The surface this binder covers is made mostly of loops, including the target's C-terminal stretch, together with a few residues from strands. The target is a cupin from Alphaproteobacteria, and the binder is an antibody Fv.

Target sequence: MARVYQREDWARHPTRQSGEWEGGEANVTVILHDSVDAGAGPRLHTHPYPETFIIEAGRAVFTVGDEELEAGPGQILVVPANTPHKFRTLGPMKSIHIHANPKFDTRWLE

Starting binder: VH: QVQLVQSGAEVKKPGASVKVSCKAFGYTFTDLPIHWVRQAPGQGLEWVGWINPYTGTTNYAQKFQGRVTMTRDTSISTAYMELSRLRSDDTAVYYCARDDLKLGAFDIWGQGTMVTVSS VL: DIQMTQSPSSVSASVGDRVTIACRASEGVIYVLNWYQQRPGKAPQLLIYAADNLHSGVPSRFSGSGSGTDFTLTINSLQPEDFATYYCQQGFWEHPTFGGGTKLEIK

Co-folded model of the target and the binder:
């Protein structure tokens, strides 16, 4: 049986269309990221699963393992399981982050 | 027993520098980041920066960029924070804190070091 | 930097009362929201990490909840030792930031 989840029920940031959804049986967890500032980004971390970044607007510099790379609209970036990564926005940014796991599992390195 | 022990209180004049130490006990010093957080009298907590004791890599709050230097000496399990060109509004208690990466939080704090800047 | 707003800035309560303290982040912090207790003249102590996990040794009368940008700390049945200042802190973004603090005073 198909299930429908309304965005306004789980992505309830007071001023932007952002939020997070732990998909459970769907085997993915989704972040809708919507930031307005340059230089925003998480601390260095890993996940025991791959994470996929879909960039809809804006640009960011990603650190993935030993590499730095810039990603922007129309690109998909995939970070393999157990790979250290972080990103820093270069301005306002909208992206979808897909964790290949029923729940968030973040292992900080910084 | 895990703990962080800081150097004693300092009184400085404007324009001087201060270097505060933070010695780690009871765990492997190089495994976890050390953060520095200050608190002016009657005020809240303000993050200053952190150091990775293994690599020596640092990250500073923008407000302190150019005035703060964080270092460590792994042979004595000690982190340092040096703040230069001191001003009266740098008067604060300076804490070091361990970032327990499994928790993602500061689980052990030093006792604090009062730095008083007065003319 | 991510701004953290705590409310109220102070609260007066009696022993045995239930108190809630709110913390709001300017951007989502993905459950990485910590709470600290600071007694007068002492260093802060970790109470709750990752929004709702009690740190070792913290009494069960403390609880945390929330996600995204909105978080609460709840203290059930206040004890005399709970009169202190409480800080939230986000640890998701590169530069940790603290809320302004909530001073809990005896009524």
């Amino acid at each position: 049986m198909a299930r429908v989840y309304q965005r306004e029920d789980w992505a309830r940031h007071p001023t932007r269309q952002s939020g997070e959804w732990e998909g459970g049986e769907a085997n993915v967890t989704v972040i809708l990221h919507d930031s307005v500032d340059a230089g925003a980004g998480p601390r260095l971390h890993t996940h025991p699963y791959p994470e996929t970044f879909i960039i809809e607007a804006g640009r960011a510099v990603f650190t993935v393992g030993d590499e730095e790379l810039e990603a922007g609209p129309g690109q998909i970036l995939v970070v393999p399981a157990n790979t250290p990564h972080k990103f820093r926005t270069l301005g306002p940014m909208k992206s979808i982050h897909i964790h290949a796991n029923p729940k968030f599992d973040t292992r900080w390195l910084e | 027993q895990v703990q962080l022990v800081q150097s004693g209180a300092e009184v400085k004049k404007p324009g001087a520098s201060v270097k505060v130490s933070c010695k780690a006990f009871g765990y492997t010093f190089t495994d976890l980041p050390i953060h520095w957080v200050r608190q002016a009298p009657g005020q809240g907590l303000e993050w200053v920066g952190w150091i990775n004791p293994y690599t020596g890599t640092t990250n500073y709050a923008q407000k302190f960029q150019g005035r703060v230097t964080m270092t460590r000496d792994t042979s004595i399990s000690t982190a340092y924070m040096e703040l230069s060109r001191l001003r009266s509004d740098d008067t604060a208690v300076y804490y070091c804190a361990r970032d327990d990466l499994k928790l993602g939080a500061f689980d052990i704090w030093g006792q604090g070091t009062m730095v008083t800047v007065s003319s | 930097d991510i701004q953290m707003t705590q409310s109220p800035s102070s609260v007066s309560a009696s022993v045995g009362d239930r108190v809630t303290i709110a913390c709001r982040a300017s951007e989502g912090v993905i459950y990485v929201l910590n709470w600290y207790q600071q007694r007068p003249g002492k260093a802060p102590q970790l109470l709750i990490y990752a929004a709702d996990n009690l740190h070792s040794g913290v009494p069960s009368r403390f609880s945390g909840s929330g996600s995204g940008t909105d978080f609460t700390l709840t203290i059930n049945s206040l004890q005399p030792e709970d009169f202190a200042t409480y800080y939230c802190q986000q640890g998701f973004w590169e530069h940790p930031t603290f809320g302004g603090g909530t001073k809990l005073e005896i009524k």

All structures and effects on binding here are computed estimates, and none has been tested by experiment. Residues are numbered sequentially along each chain, not by an antibody scheme. Each mutant is made from and compared with the incumbent, the best design so far.

Light-chain Y31 rests on target F104, and light-chain F92 on target P42 and W108. Is the pair Y31->L and F92->A bad news for binding? No, the prediction is neither good nor bad, and the starting design stays. L31 still meets target F104. A92 loses target P42 but keeps W108 and a backbone hydrogen bond to R43, which needs no particular side chain and may explain the tolerance.

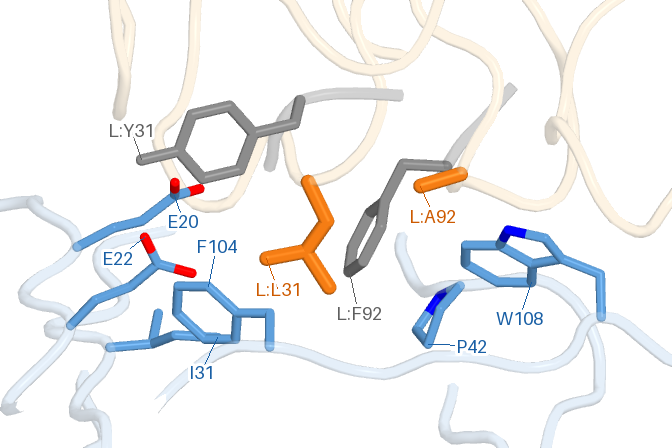
Light-chain Y31->L and F92->A, with old side chains gray, new ones orange, and target residues including P42, F104 and W108 blue. Each close-up shows one of several predicted models, with close polar atoms joined by dashes; the text follows the consensus of the predictions, so the two can differ.

Would light-chain F92->Y, adding a hydroxyl to the ring against target P42 and W108, disrupt binding? No, it enhances predicted binding, and this mutant becomes the incumbent. Y92 keeps the same contacts, so they do not explain the gain. Elsewhere, light-chain E27 is no longer close to target D37, which may ease repulsion between the acids.

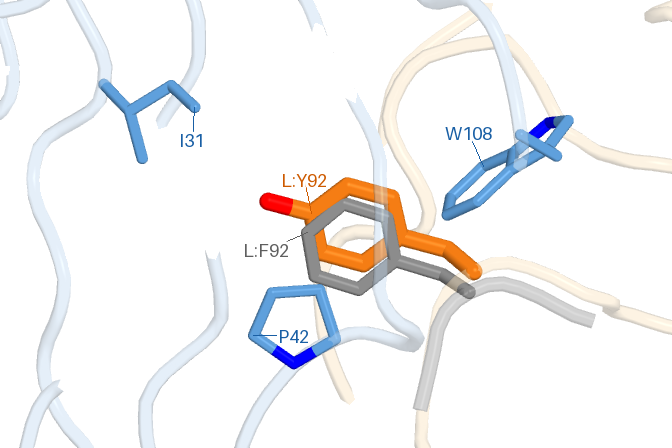
Light-chain F92->Y beside target I31, P42 and W108.

Heavy-chain L101 lies against target W108, L109 and E110. Does L101->M improve binding? No, it makes predicted binding far worse. The mutant cannot be placed reliably on the target, so its contacts are unknown. Possibly the branched leucine fits this stretch in a way that the longer, more flexible methionine cannot.

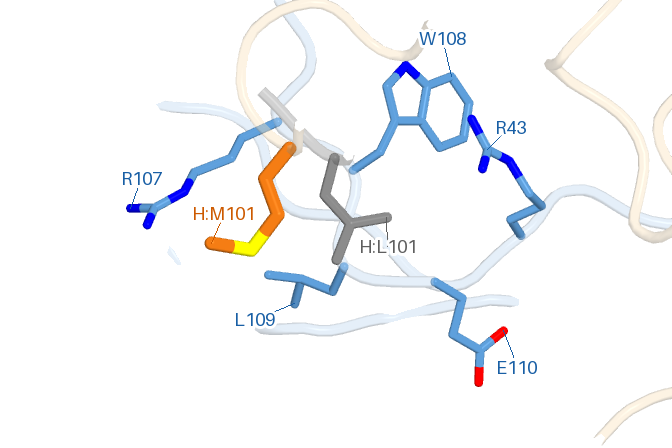
Heavy-chain L101->M with target R43, W108, L109 and E110.

Will light-chain Y31->I and Y92->L, replacing one ring on target F104 and another on target P42 and W108, let the binder engage more strongly? No, far less strongly, according to the prediction. No dependable bound arrangement emerges. Losing both flat aromatic faces may spoil the packing, but neither replacement can be blamed alone.

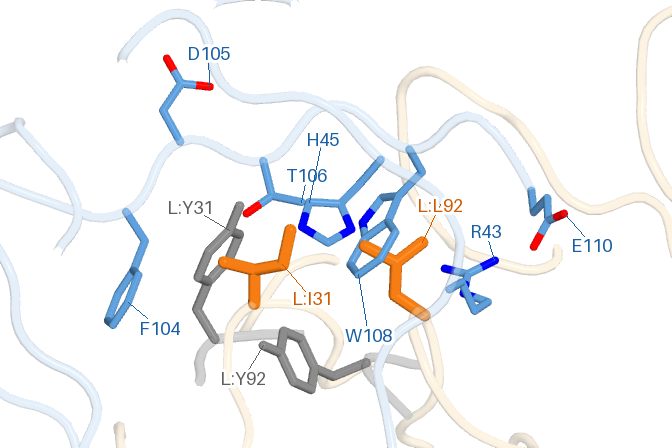
Light-chain Y31->I and Y92->L, overlaid on the incumbent's pose, with target R43, F104 and W108.

Heavy-chain L101 contacts the target's last three residues, while heavy-chain G104 only grazes target R43 and W108. Are L101->Q and G104->S bad news? Yes, predicted binding is worse. The binder's position is too uncertain to read contacts from. A polar glutamine may be a poor substitute for leucine's hydrophobic surface, though the serine could also contribute.

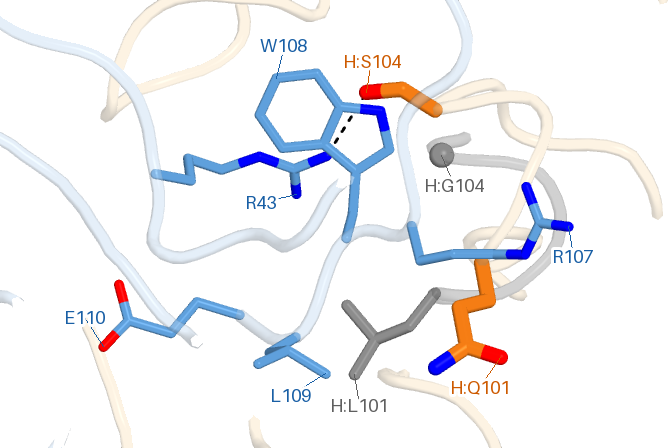
Heavy-chain L101->Q and G104->S with target R43, W108, L109 and E110.

Light-chain I30 sits against target E20, I31 and F104, and light-chain Y92 against target P42 and W108. Would I30->F with Y92->F disrupt binding? Yes, modeled binding suffers. F30 adds contact with target T29 and a backbone hydrogen bond to E20, and F92 reaches target F104, while light-chain W93 loses target H33. The added contacts bring no net benefit; the bulkier ring or the missing hydroxyl may be responsible.

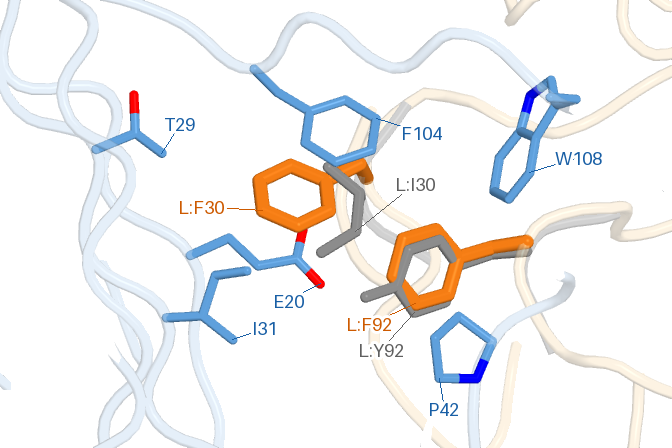
Light-chain I30->F and Y92->F among target E20, T29, I31, P42, F104 and W108.

Heavy-chain G104 scarcely reaches target R43 and W108, and light-chain G91 hydrogen-bonds to that arginine through its backbone. Does G104->P with G91->A improve binding? Yes, the prediction improves, and both are carried forward. P104 now presses on target W108, and A91 keeps the hydrogen bond. Added packing may help, as may the stiffening of two loops by replacing glycines, but the credit cannot be divided.

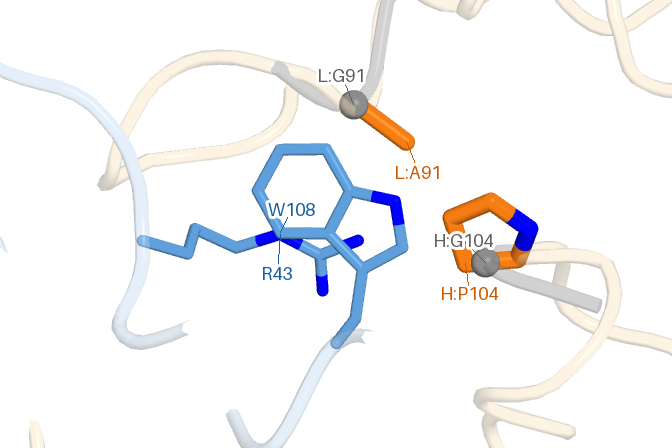
Heavy-chain G104->P and light-chain G91->A beside target R43 and W108.

Will heavy-chain L101->M, at the contact with target W108 through E110, and light-chain Y92->L, at the contact with target P42 and W108, make the binder hold more strongly? No, it is predicted to hold far less strongly. There is no trustworthy complex to inspect. The methionine was very damaging by itself earlier, so it may be enough to account for this result.

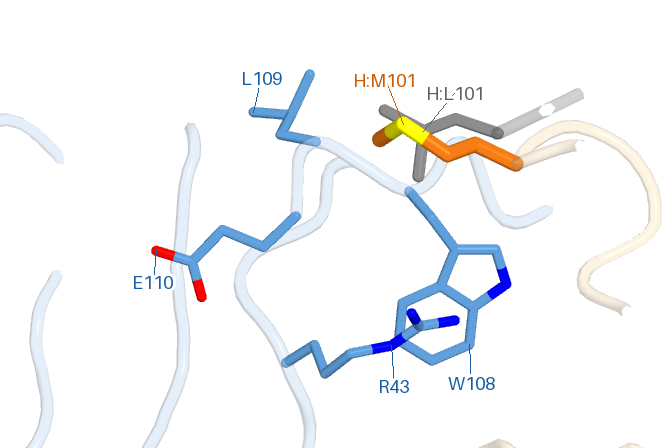
Heavy-chain L101->M near target R43, W108, L109 and E110.

Light-chain W93 covers target H33, A40, G41 and P42, whereas light-chain P96 has no consistent target contact. Are W93->M and P96->L bad news for binding? No, they are good news in the prediction, and both enter the incumbent. M93 touches only target G41, but L96 reaches target R43. Among other shifts, light-chain E27 trades a salt bridge with target R16 for a hydrogen bond to S35, and light-chain E94 moves its packing from target R88 to K86. Leucine supporting the arginine's long side chain is a plausible benefit, though it is not tested alone.

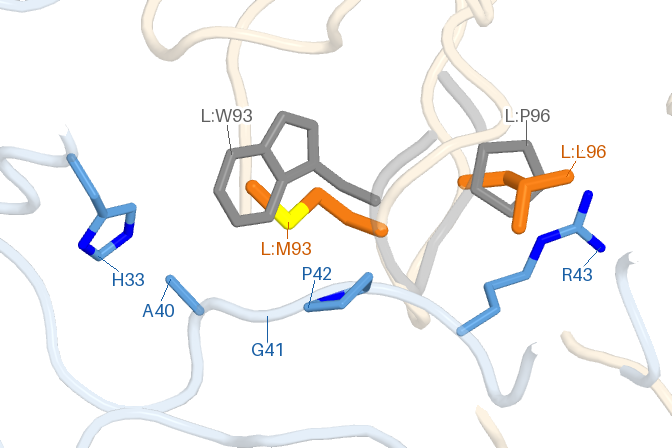
Light-chain W93->M and P96->L with target H33, A40, G41, P42 and R43.

Light-chain E94 makes a backbone hydrogen bond with target G41 and a salt bridge with K86, and heavy-chain L101 leans on target W108 through E110. Would E94->Y with L101->M disrupt binding? Yes, predicted binding is severely disrupted. M101 loses target W108. Y94 gives up both of the glutamate's bonds, instead touching target R43 and R88 and hydrogen-bonding to E110. The losses at either position could contribute, and the new contacts evidently do not compensate.

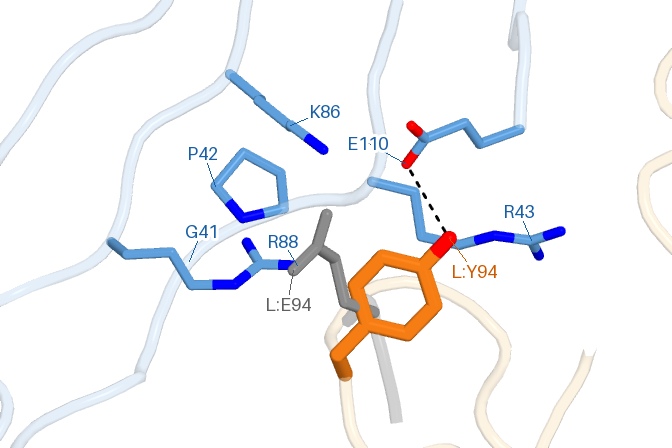
Light-chain E94->Y among target G41, R43, K86, R88 and E110.

Do light-chain I30->R, at the contact with target E20, I31 and F104, and light-chain E94->D, at the bonds to target G41 and K86, improve binding? No, they make predicted binding worse. R30 keeps its neighbors and adds a salt bridge with target E20, while light-chain Y31 leaves target F104 and hydrogen-bonds to W108. D94 touches target R43 but loses G41 and K86. Aspartate may be too short to stand in for glutamate, although the arginine could share the blame.

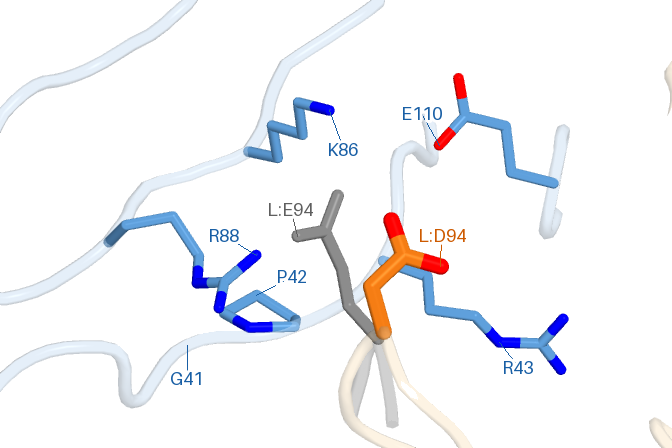
Light-chain E94->D among target G41, R43, K86 and E110.

Heavy-chain Y54 and T57 have no lasting contact with the target. Will Y54->K and T57->K let the binder engage more strongly? Yes, more strongly in the model, and both are kept. K54 still makes no regular contact, but K57 lies against target E110 and forms a salt bridge with it, despite the like charge of target K86 nearby. That bridge is the likeliest reason, though a longer-range effect of K54 is possible.

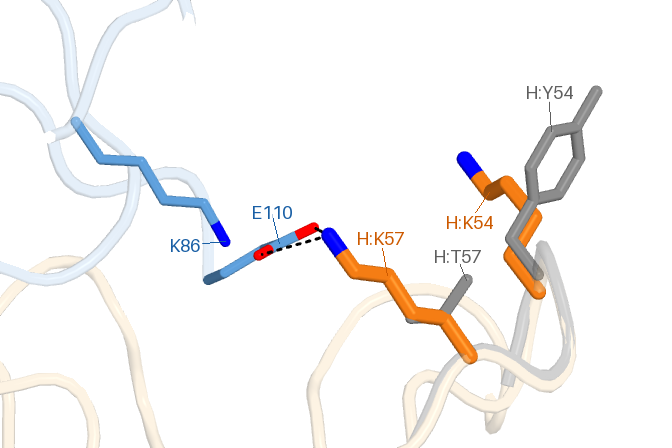
Heavy-chain Y54->K and T57->K with target K86 and E110.

Light-chain E94 bonds to target G41 and K86 but also lies near the like-charged target E110. Is E94->M bad news? Yes, binding is expected to weaken. M94 rests on target R43 with neither bond, and heavy-chain K57 loses its packing on target E110. This single replacement suggests that the glutamate's bonds are worth more than relief from the repulsion.

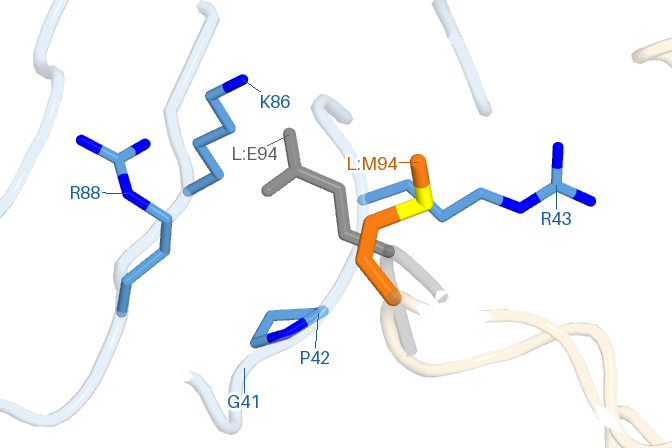
Light-chain E94->M beside target G41, R43 and K86.

Heavy-chain L101 and P104 both touch target W108, and the leucine also meets target L109 and E110. Would L101->F with P104->L disrupt binding? Yes, computed binding falls sharply. The model leaves the binding geometry unresolved. Two larger side chains may crowd the target's tryptophan, and the loop may also miss proline's rigidity.

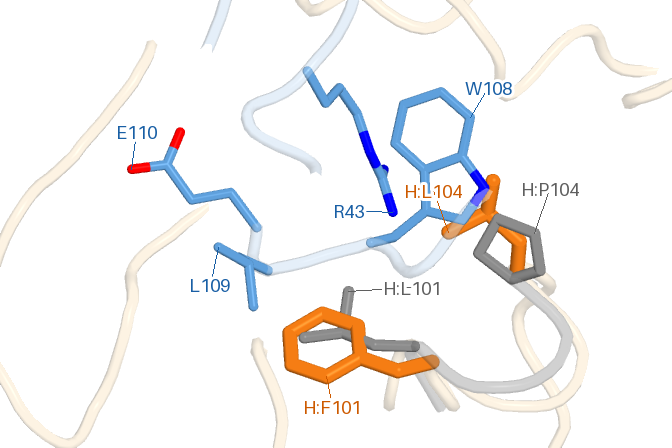
Heavy-chain L101->F and P104->L with target R43, W108, L109 and E110.

Does heavy-chain L101->I, which merely moves a branch in the side chain against target W108, L109 and E110, improve binding? No, predicted binding is worse. Of those three partners, I101 retains only L109, while heavy-chain P104 gains contact with target R43. Because leucine and isoleucine match in size and are both hydrophobic, shape is probably what matters here.

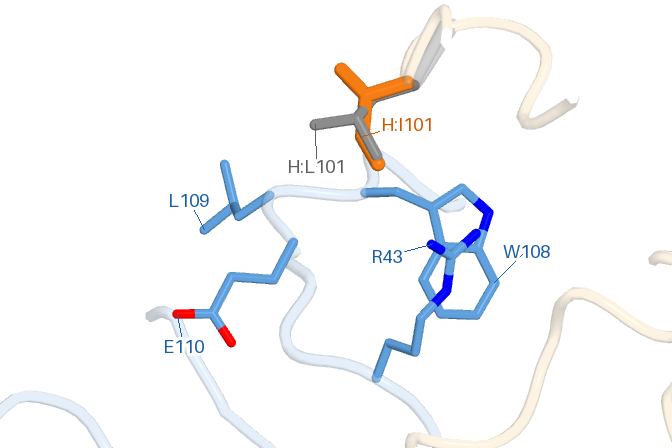
Heavy-chain L101->I beside target R43, W108, L109 and E110.

Heavy-chain P104 rests on target W108, and light-chain Y31 on target F104. Will P104->N and Y31->L let the binder engage more strongly? No, much less strongly, as modeled. Both keep those partners, N104 adds a hydrogen bond to target R43, and L31 reaches target E20. However, heavy-chain K57 loses its packing on target E110, and light-chain E94 its backbone bond with target G41. Removing proline may loosen the loop, but the contacts do not readily explain so large a drop.

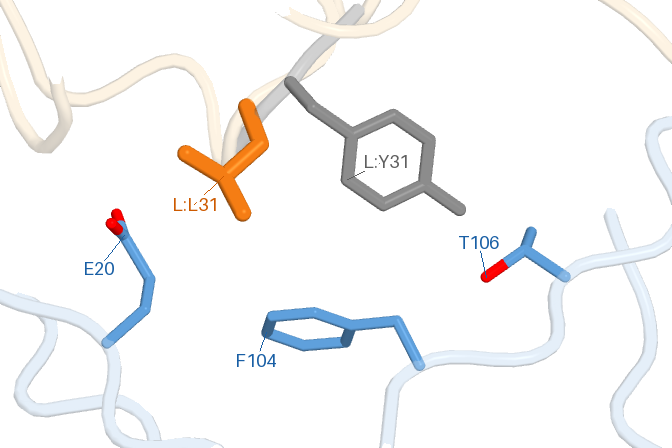
Light-chain Y31->L with target E20, F104 and T106.

Are light-chain G28->S, where glycine just brushes target H13 and E20, and light-chain Y31->N, where tyrosine meets target F104, bad news for binding? No, they are predicted to be neither good nor bad, and the incumbent stays. S28 hydrogen-bonds to target E20, N31 has no persistent contact, and light-chain E94 loses its backbone bond with target G41. The gain and losses may roughly cancel.

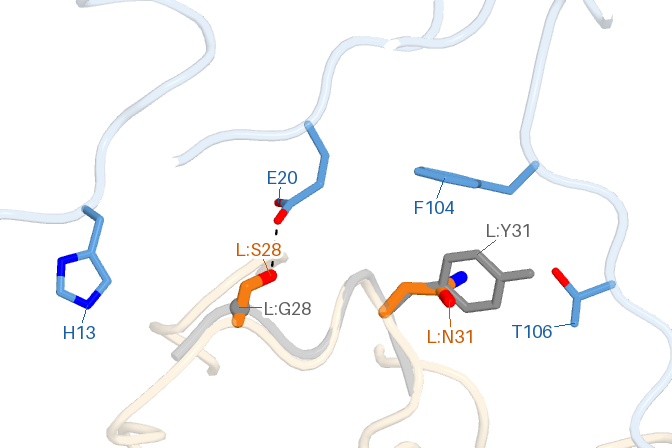
Light-chain G28->S and Y31->N with target H13, E20, F104 and T106.

Would light-chain Y92->F, taking the hydroxyl off the ring against target P42 and W108, disrupt binding? No, predicted binding looks undisturbed, and the incumbent keeps its tyrosine. F92 preserves both contacts and the backbone hydrogen bond with target R43. Tyrosine's earlier advantage may therefore depend on the surrounding residues, several of which have since changed.

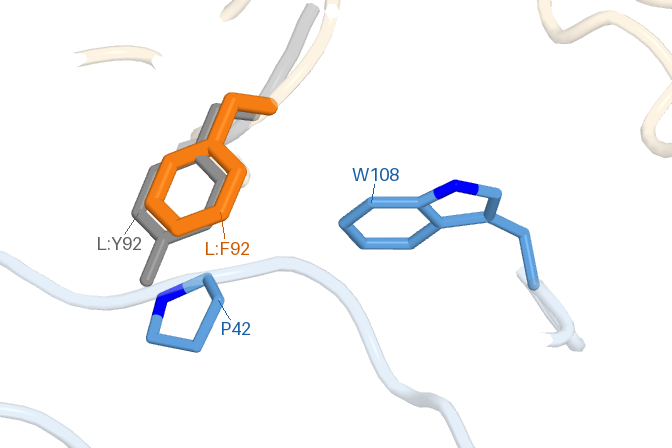
Light-chain Y92->F beside target P42 and W108.

The best design overall carries heavy-chain Y54->K, T57->K and G104->P with light-chain G91->A, F92->Y, W93->M and P96->L. It is predicted to bind far better than the start, and its interface is modeled with confidence.

Its sequence: VH: QVQLVQSGAEVKKPGASVKVSCKAFGYTFTDLPIHWVRQAPGQGLEWVGWINPKTGKTNYAQKFQGRVTMTRDTSISTAYMELSRLRSDDTAVYYCARDDLKLPAFDIWGQGTMVTVSS VL: DIQMTQSPSSVSASVGDRVTIACRASEGVIYVLNWYQQRPGKAPQLLIYAADNLHSGVPSRFSGSGSGTDFTLTINSLQPEDFATYYCQQAYMEHLTFGGGTKLEIK

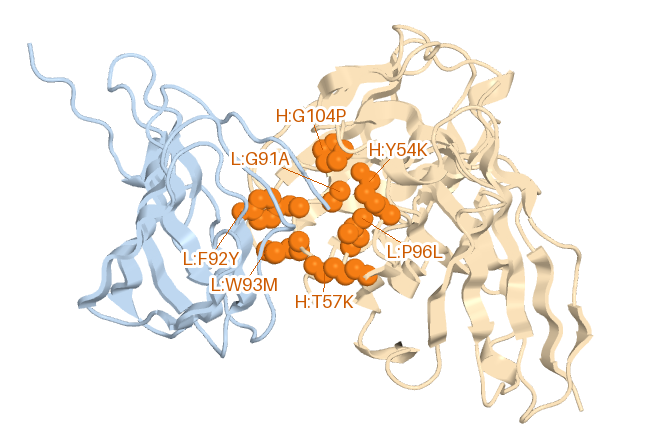
The whole final complex, with the target pale blue, the binder pale orange, and side chains that differ from the start as orange spheres.

What, then, does this target want from a binder? The predictions favor closely fitted hydrophobic packing around target W108. The clearest preference is for leucine at heavy-chain 101, since every mutant replacing it fares worse. Proline at heavy-chain 104 adds to that packing and is favored together with alanine at light-chain 91.

Along target G41 through R43, the favored design makes backbone hydrogen bonds from light-chain 91, 92 and 94, and meets the arginine with a salt bridge from heavy-chain D99 and packing from light-chain L96, which arrives paired with M93. Tyrosine or phenylalanine serves at light-chain 92 in this setting. The predictions also favor complementary charges with enough reach: glutamate at light-chain 94 for target K86, and lysine at heavy-chain 57, tested only alongside K54, for target E110. Near target F104, isoleucine remains the best-supported choice at light-chain 30, while light-chain 31 tolerates change in some combinations.

The predictions argue against reshaping heavy-chain L101 even conservatively and against shortening or neutralizing light-chain E94. On the weaker evidence of paired replacements, they also discourage removing heavy-chain P104, enlarging light-chain I30 or placing leucine at light-chain 92. Several mutants gain a hydrogen bond or salt bridge and still fare worse, so each new contact has to be weighed against those it displaces.